# Editing a minibinder against Gemella thiol peroxidase

Target, thiol peroxidase from Gemella: MNKNITFKGTPVTVQYKGIDVNSVCPNFRAVKSDMTDFDLENYKGKVLVINSFPSIDTGICAMQTVRFNKEMANYKDLVAITVSKDLPFALGRFCANNGIENAVTVSDYKYRDFENNLGGLINELALLARQVIIVDKSGVVRYVELVEEVGSEPNYEEALKVIKSLL

Starting binder: SPPPDSPEGRRQAAVQARKMRLWGIAEREYDAARARFDAEVAGTPSEMEQLKLYTRLRERFARIFEAIERIQ

The two are predicted to dock like this:
């Protein structure tokens, strides 16, 4: 099912997969910057902060997402995960060049599990929308934001409030 | 996975090392193609059209990465 959002004011459509508050978070596989596999299953028992964004080619959006996740990496029992369609080496260089080496940053280029299981594909671009999905230690979704204008910042203050309530 | 110092472990490590070299070459080719696209897209009227062009480039190189992954 498609949802309508905007990209710098231009209408675009996003594939919706039914990620709702109080639902069990779907699993997904992805590829890390060293070309090894990521599997969300390996992070059971942690609070998960899952951020998607379109691409490192959307500079400001990418920087905001990566900086948010860097700040989150300081919390015990929390794993911050960043997902895009960028190729793994390119995504890894972007993070290293911005001093963000301890964040879990993964590519949906290969398996497409994120787009298929969690949604957020912008049909017109074949890129992921900006999303913040927070999952508690039991694997239940407690927060979902699909940013309605891709150029706008997620509500990081509300996301942080939810994260702190789960730790 | 076989022990790293076994014959099969060494063979798998050699295959993985070759893949890493080929991915490195493909990455450098991607960077060069990307730089040419940066020069070309400077005249494109909208950021959305620019991102569509980057998506086509990314998808082409994703197929190359997958071909390298299948090397035995």
């Amino acid at each position: 099912m498609n949802k309508n959002i905007t990209f710098k004011g231009t209408p675009v459509t996003v594939q919706y997969k039914g990620i709702d508050v109080n639902s069990v978070c779907p699993n997904f596989r992805a590829v890390k910057s060293d070309m090894t596999d990521f599997d969300l299953e390996n992070y059971k028992g942690k609070v998960l902060v899952i951020n998607s964004f379109p691409s490192i080619d959307t500079g400001i959006c990418a920087m905001q997402t990566v900086r948010f996740n860097k700040e989150m990496a300081n919390y015990k029992d929390l794993v911050a995960i960043t997902v895009s369609k960028d190729l793994p080496f390119a995504l890894g260089r972007f993070c290293a060049n911005n001093g963000i080496e301890n964040a879990v940053t993964v590519s949906d280029y290969k398996y497409r599990d994120f787009e298929n299981n969690l949604g957020g594909l912008i049909n017109e671009l074949a890129l992921l929308a900006r999303q913040v999905i927070i999952v508690d230690k039991s694997g239940v979704v407690r927060y979902v934001e699909l940013v309605e204008e891709v150029g706008s910042e997620p509500n990081y203050e509300e996301a942080l409030k939810v994260i702190k309530s789960l730790l | 996975s076989p022990p790293p110092d076994s014959p099969e472990g060494r063979r798998q490590a050699a295959v993985q090392a070759r893949k890493m070299r080929l991915w490195g070459i493909a990455e450098r080719e991607y960077d060069a193609a990307r730089a040419r696209f940066d020069a070309e897209v400077a005249g494109t009227p909208s950021e959305m059209e620019q991102l569509k062009l980057y998506t086509r480039l990314r998808e082409r190189f994703a197929r190359i990465f997958e071909a390298i992954e299948r090397i035995q």

Every structure and binding outcome here comes from computation, not measurement.

## M48I and F61Y

Both edits fall on the binder's second helix. M48 lies against the target's F7, T10, V12 and L125, while F61 only grazes target L87. Predicted binding is essentially unchanged, and the starting sequence remains the working design. The shorter, branched isoleucine keeps F7 and T10 but misses V12 and L125, suggesting that this patch need not be fully covered. Y61 stays as peripheral as the phenylalanine.

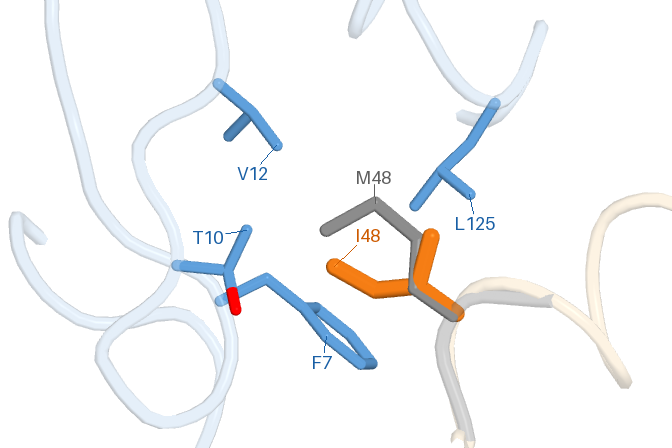
M48I, with the old side chain gray, the new one orange, and target residues F7, T10, V12 and L125 blue. These views use one predicted model apiece and draw its polar contacts as dashes; the text goes by what most predictions agree on, which may be fewer bonds.

## A62T

A62, on helix 2, rests against target Y109. Threonine is predicted to be tolerated without benefit, so it is not kept. It meets the same ring, which apparently leaves room for a slightly larger neighbour. Elsewhere, binder M20 gains target M35, while binder R58 and F65 lose D86 and F89, respectively.

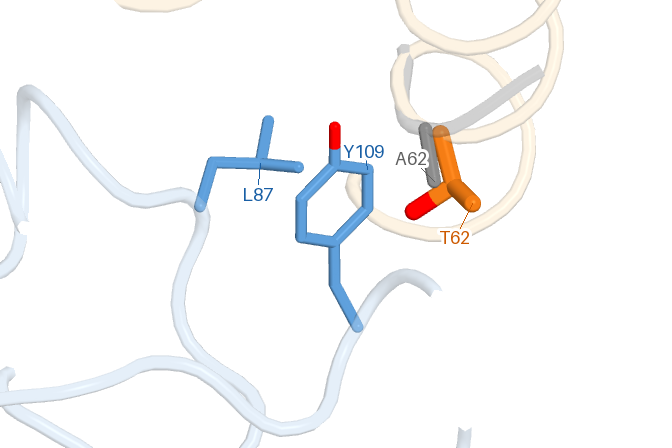
A62T beside target L87 and Y109.

## G24I, E47Q, T55L and F65Y

G24, on helix 1, has no lasting target contact. On helix 2, E47 touches target F7 and forms a salt bridge with K8, T55 hydrogen-bonds to the backbone of target L125, and F65 meets target M35 and F89.

The predicted effect is strongly negative, and the edits are dropped. The binder cannot be placed reliably, so there are no new contacts to read. Leucine lacks threonine's hydroxyl and glutamine lacks glutamate's charge, but no edit can be singled out.

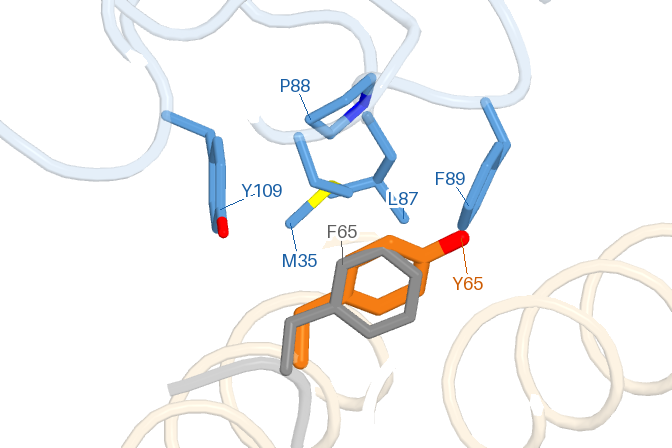
F65Y among target M35, L87, P88, F89 and Y109.

## L51Y

From helix 2, L51 reaches the target's F7, D57, T58, L125 and L127. Tyrosine leaves the modelled interface about as good as before, and leucine stays. The ring retains F7, T58 and L127. Binder Y54 and R58 slip off target D57 and D86, while binder M20 picks up M35. The site seems to absorb extra bulk through small rearrangements.

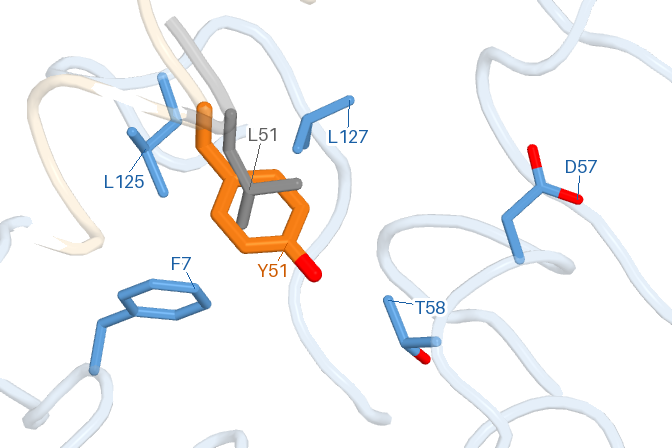
L51Y with target F7, D57, T58, L125 and L127.

## L51W and R58Y

This variant enlarges L51, beside target F7 and L127, and replaces R58, which extends from helix 2 along target D86 and L87. It is predicted to bind worse and is set aside.

W51 keeps most of leucine's partners, exchanging D57 for S55, but Y58 finds no consistent contact. Binder A62 and F65 also lose target Y109 and F89. Removing a positive charge near an aspartate may be costly, although the tryptophan could contribute too.

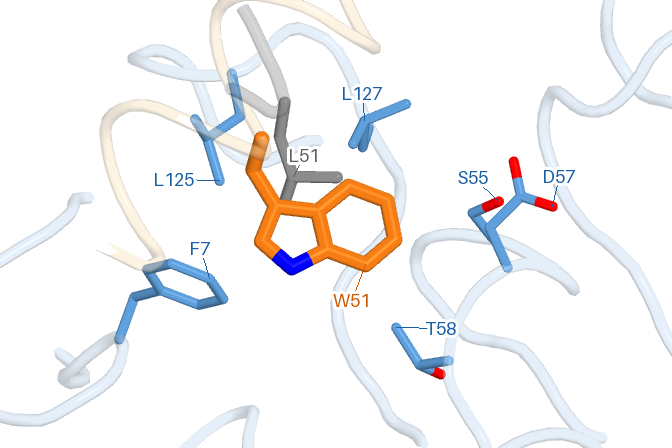
L51W with target F7, S55, D57, T58, L125 and L127.

## R34K, E47D, Y54K and R58Y

Target D57 forms a salt bridge with R34 on helix 1 and touches Y54 on helix 2. Binder E47 pairs with target K8, and R58 lies along target D86 and L87. With these four replaced, predicted binding is weaker, and the working design stands.

The new contacts look reasonable: both lysines pair with D57, D47 holds K8, and Y58 hydrogen-bonds to target S55 and D57 while touching L127. Position 47 does lose target F7, and binder L51 loses L125, but the contacts do not clearly explain the decline.

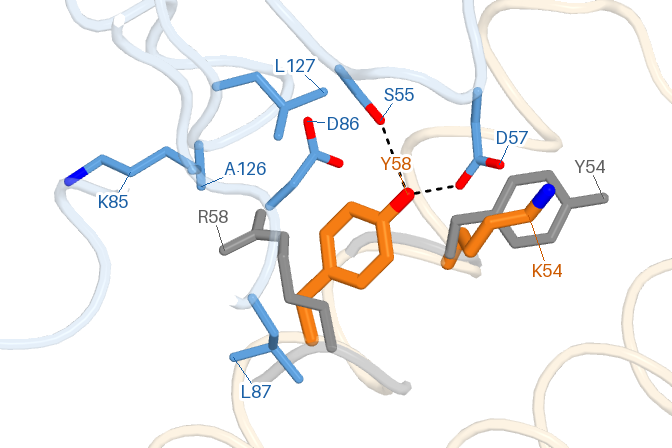
R58Y and Y54K near target S55, D57, D86, L87 and L127.

## R58E

This edit reverses the charge of the binder arginine beside target D86 and L87. The modelled interface deteriorates sharply, so arginine is retained. E58 puts its carboxylate close to that of D86, and binder F65 loses target M35. Because the edit is made alone, the damage traces to position 58, most likely through charge repulsion.

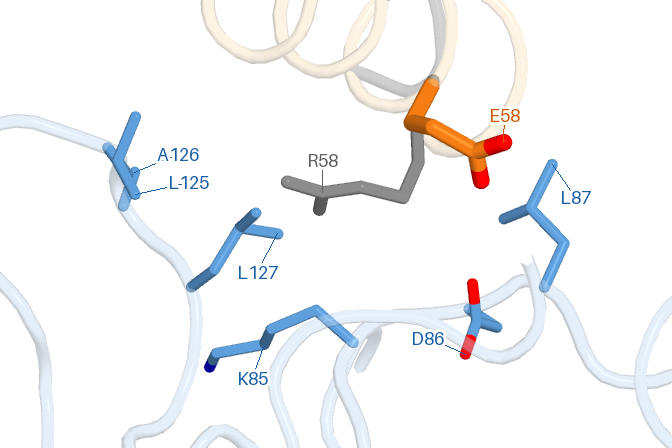
R58E facing target K85, D86, L87 and L127.

## E47I and R58E

The same reversal next to target D86 now comes with isoleucine in place of E47, the partner of target F7 and K8. The pair is predicted to be very damaging and is discarded. No dependable binding geometry emerges. Repulsion at 58 probably persists, and isoleucine cannot supply the salt bridge to K8.

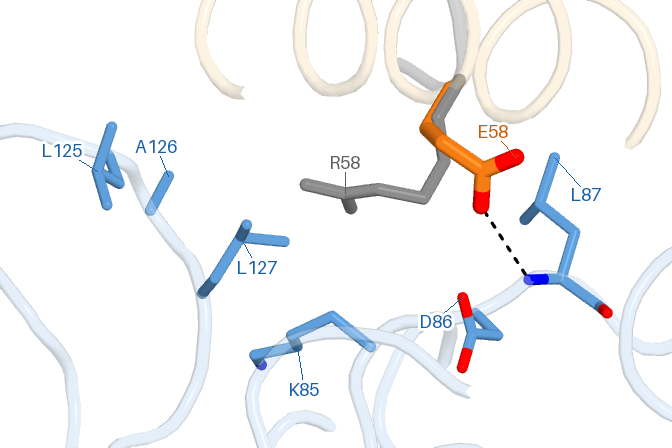
R58E in this variant, with target K85, D86, L87 and L127.

## K52N and R58Y

K52, on helix 2, only brushes target E124 and L125, while R58 lies against target D86 and L87. Predicted binding is far weaker, and neither edit is kept. The binder's placement is too uncertain to assign contacts. Every variant carrying R58Y has fared poorly, which casts suspicion on it, though it has always come with other edits.

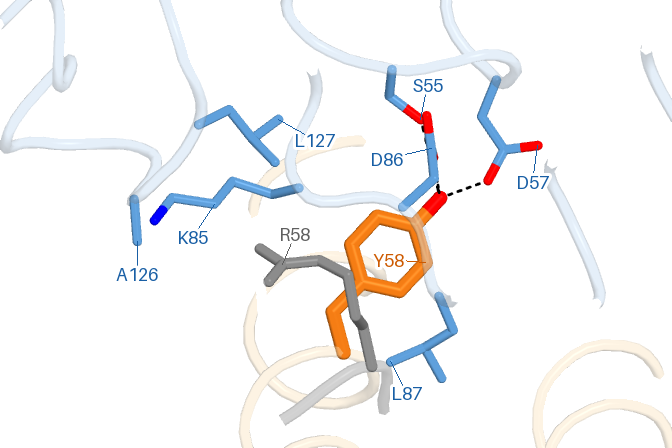
R58Y with target S55, D57, D86, L87 and L127.

## E27M and T55Y

E27, on helix 1, leans on target F89 and forms a salt bridge with R93. T55 makes the hydrogen bond to the target's L125 backbone. This variant is predicted to bind much worse and is rejected. It gives no trustworthy model of the complex. Methionine cannot pair with arginine, and tyrosine carries its hydroxyl much farther out than threonine, so either edit could be responsible.

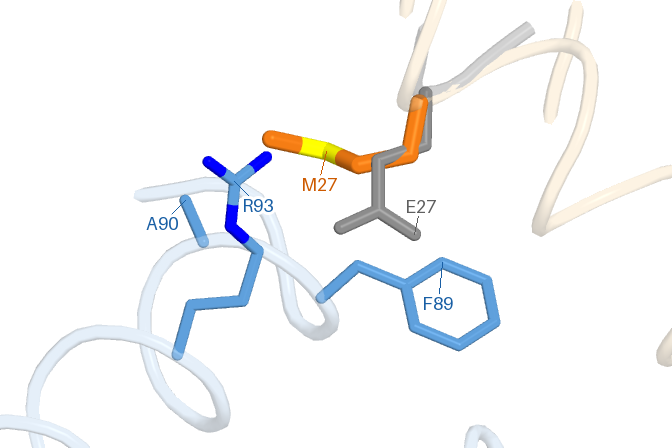
E27M beside target F89, A90 and R93.

## F65L

Toward the end of helix 2, F65 contacts target M35 and F89. With leucine there, the modelled interface improves, and F65L enters the working design.

L65 keeps F89 and trades M35 for Y109. On helix 1, Y30 gains a hydrogen bond to target D57 and R34 gains one to its backbone, while on helix 2 R58 eases away from target D86. The smaller hydrophobic side chain may let the helices settle more comfortably on the surface.

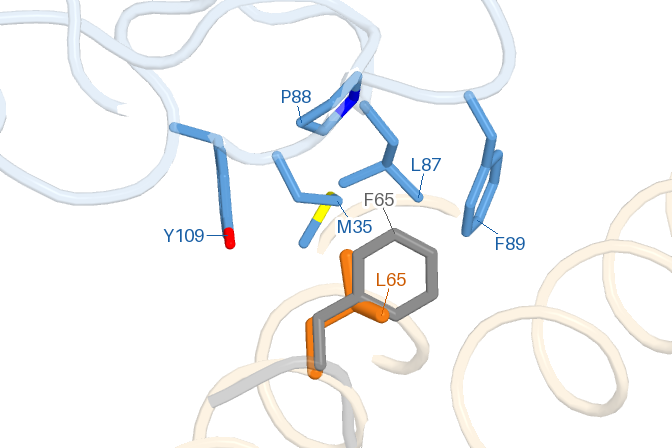
F65L among target M35, L87, P88, F89 and Y109.

## R34L and L51R

Binder R34 now holds target D57 by both a salt bridge and a backbone hydrogen bond, and L51 touches target F7, T58 and L125. The predicted effect of replacing them is neutral, so the working design is unchanged. L34 hardly reaches D57, while R51 keeps leucine's partners and adds L127, probably using its long aliphatic stem. The salt bridge from 34 appears dispensable, at least in this pairing.

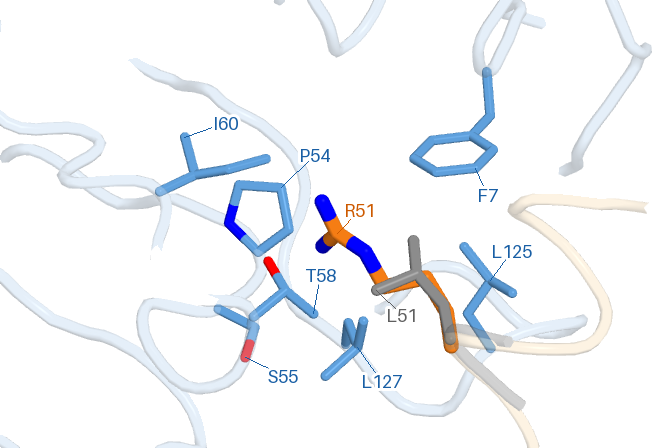
L51R with target F7, T58, L125 and L127.

## W23L, R58H, E59V and L65V

W23, on helix 1, covers target M35. On helix 2, R58 now sits loosely near target S55, K85, D86, L87 and L127, E59 skims target A126, and L65 meets target F89 and Y109. Together the edits make predicted binding much weaker, and none is carried forward.

L23 and V65 keep the old partners, H58 touches D86 and L87, and V59 makes no lasting contact. Binder E69 gains a hydrogen bond to Y109, but those from Y30 and R34 to target D57 disappear. Losing arginine's charge at 58 would fit the earlier results, though its share is uncertain.

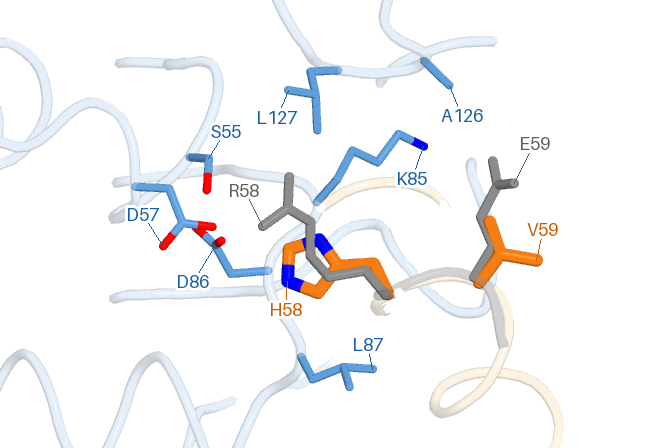
R58H and E59V near target S55, D57, D86, L87 and A126.

## W23Y and E66L

W23 rests on target M35, and E66, late in helix 2, lies just within reach of target Y109. The combination is predicted to be advantageous, and both edits join the working design.

Y23 still covers M35, and L66 now fits against Y109 and K110, although binder Y30 and R34 lose their hydrogen bonds to target D57. Leucine plausibly suits an aromatic ring and a lysine's hydrocarbon stem better than glutamate does, but the tyrosine may also contribute.

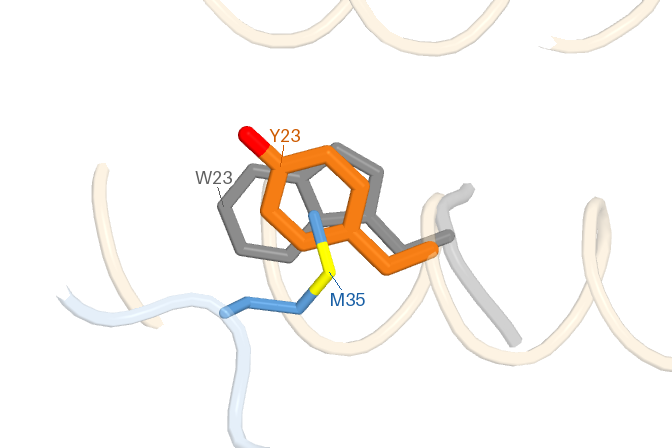
W23Y against target M35.

## M48F

Binder M48 still spans the target's F7, T10, V12 and L125. Phenylalanine makes no appreciable difference to predicted binding and is not adopted here. It keeps all those neighbours and adds E124. As with isoleucine, this largely nonpolar patch seems undemanding about the shape of its hydrophobic partner.

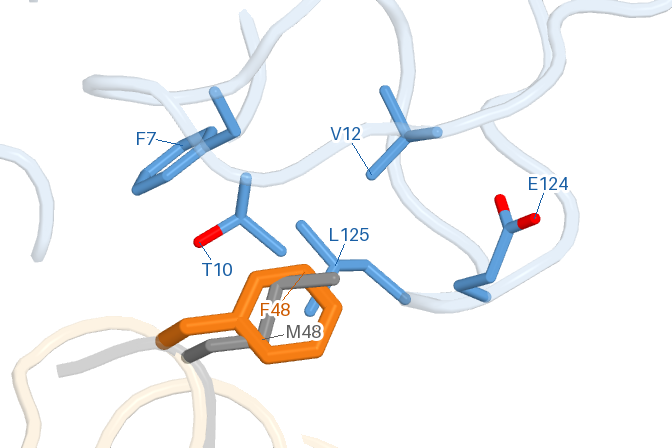
M48F with target F7, T10, V12, E124 and L125.

## F37V and M48F

The same edit over target F7, T10, V12 and L125 is now paired with a change at F37, a helix 1 residue with no regular target contact. Predicted binding is stronger, and the working design takes both.

F48 covers the same residues as methionine, and V37 stays off the target. Since M48F alone was neutral, the gain points to F37V, by itself or in concert with F48. Direct contacts do not explain it, though altered packing between the binder's helices is a possibility.

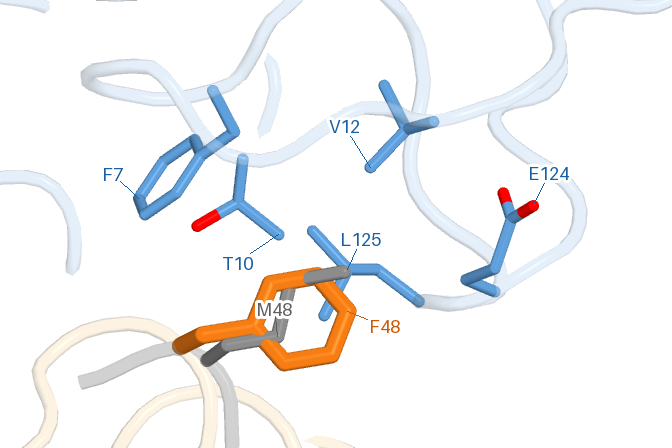
M48F in this variant, beside target F7, T10, V12, E124 and L125.

## M20R and E69W

M20, on helix 1, makes glancing contact with target D34, while E69, near the end of helix 2, forms a salt bridge with target K110. The modelled interface neither improves nor deteriorates, and the edits are left out.

R20 has no stable partner, and W69 lies against K110 without the charge pairing. Binder R58 exchanges a hydrogen bond to the target's A126 backbone for salt bridges with D57 and D86, which may offset that loss.

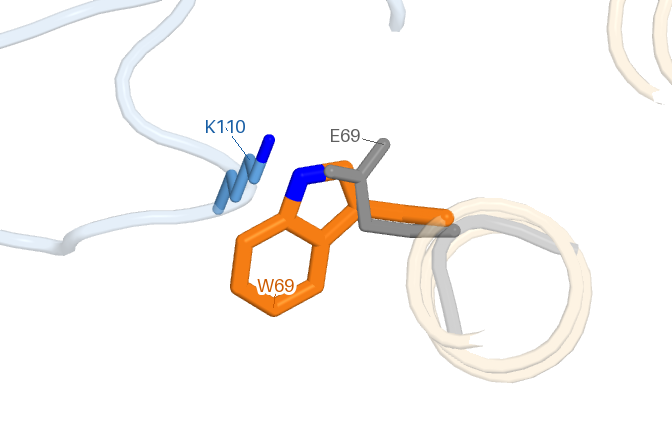
E69W beside target K110.

## Y54R and E59Q

On helix 2, Y54 touches target D57 and E59 sits at the fringe of target A126. This variant is predicted to bind about equally well, so the working design stays. R54 contacts D57 without forming a salt bridge, Q59 remains marginal, and binder L65 loses a contact with target L87. Simply placing another positive charge near D57 appears insufficient to help.

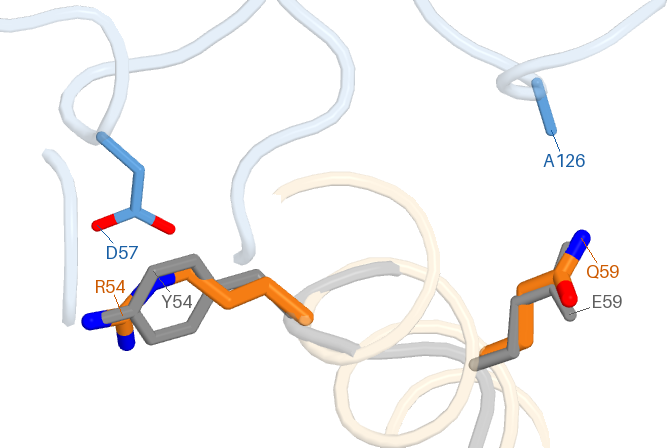
Y54R and E59Q with target D57 and A126.

## D31L, R34H, F48L and L51G

On helix 1, D31 and R34 form salt bridges with target R93 and D57, respectively. On helix 2, F48 covers target F7, T10, V12 and L125, and L51 meets target F7, D57, T58, L125 and L127. The predicted effect is positive, and all four edits are kept.

L31 lies along R93, and H34 touches and hydrogen-bonds to D57. L48 retains only L125, which G51 scarcely reaches. Binder T55 now also presses against L125, while R58 leaves target K85, L87 and A126 for a hydrogen bond to S55 and a salt bridge with D57. Less bulk at 48 and 51 may let helix 2 reseat, but the individual contributions cannot be separated.

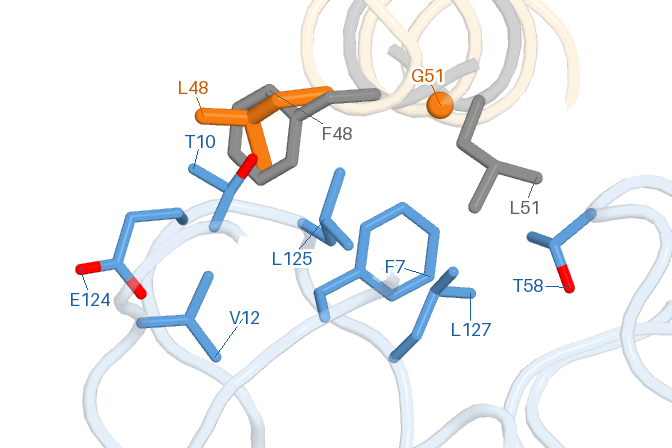
F48L and L51G with target F7, T10, V12, T58, L125 and L127.

## The final design and what this target wants

This last variant is the best overall and is predicted to bind far better than the start, with a confidently modelled interface. Its net changes are W23Y, D31L, R34H, F37V, M48L, L51G, F65L and E66L.

Final binder: SPPPDSPEGRRQAAVQARKMRLYGIAEREYLAAHARVDAEVAGTPSELEQGKLYTRLRERFARILLAIERIQ

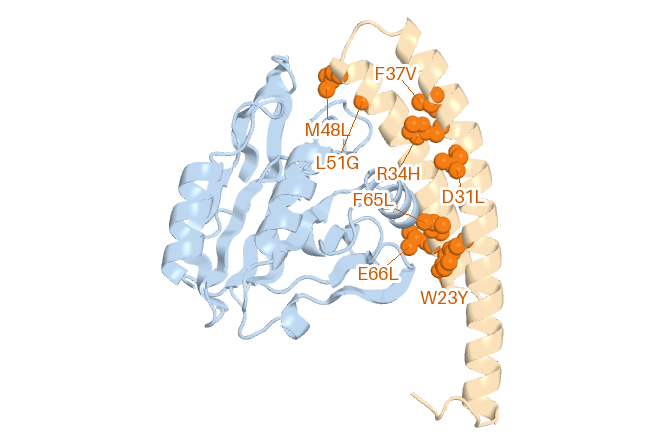
The final complex, with the target pale blue, the binder pale orange, and side chains that differ from the start as orange spheres.

The predictions most clearly favor arginine at binder position 58, near the target's S55, D57 and D86, and leucine over phenylalanine at 65, against target L87, F89 and Y109. Aromatic Y23 and Y30 and aliphatic L66 extend that hydrophobic face from target M35 to K110.

Polar contacts complete the modelled interface: binder E27 with target R93, E47 with K8, H34 with D57, and T55 with the L125 backbone. Their separate worth is uncertain, since these positions changed only in combination. The salt bridges originally made from 31, 34 and 69 appear replaceable. Position 48 accepts several hydrophobic shapes, 51 tolerates very different side chains, and valine at 37 seems to help indirectly.

The predictions argue most firmly against a negative charge at 58. More tentatively, they disfavor tyrosine or histidine there, bulky replacements for T55, and removal of the glutamates at 27 and 47.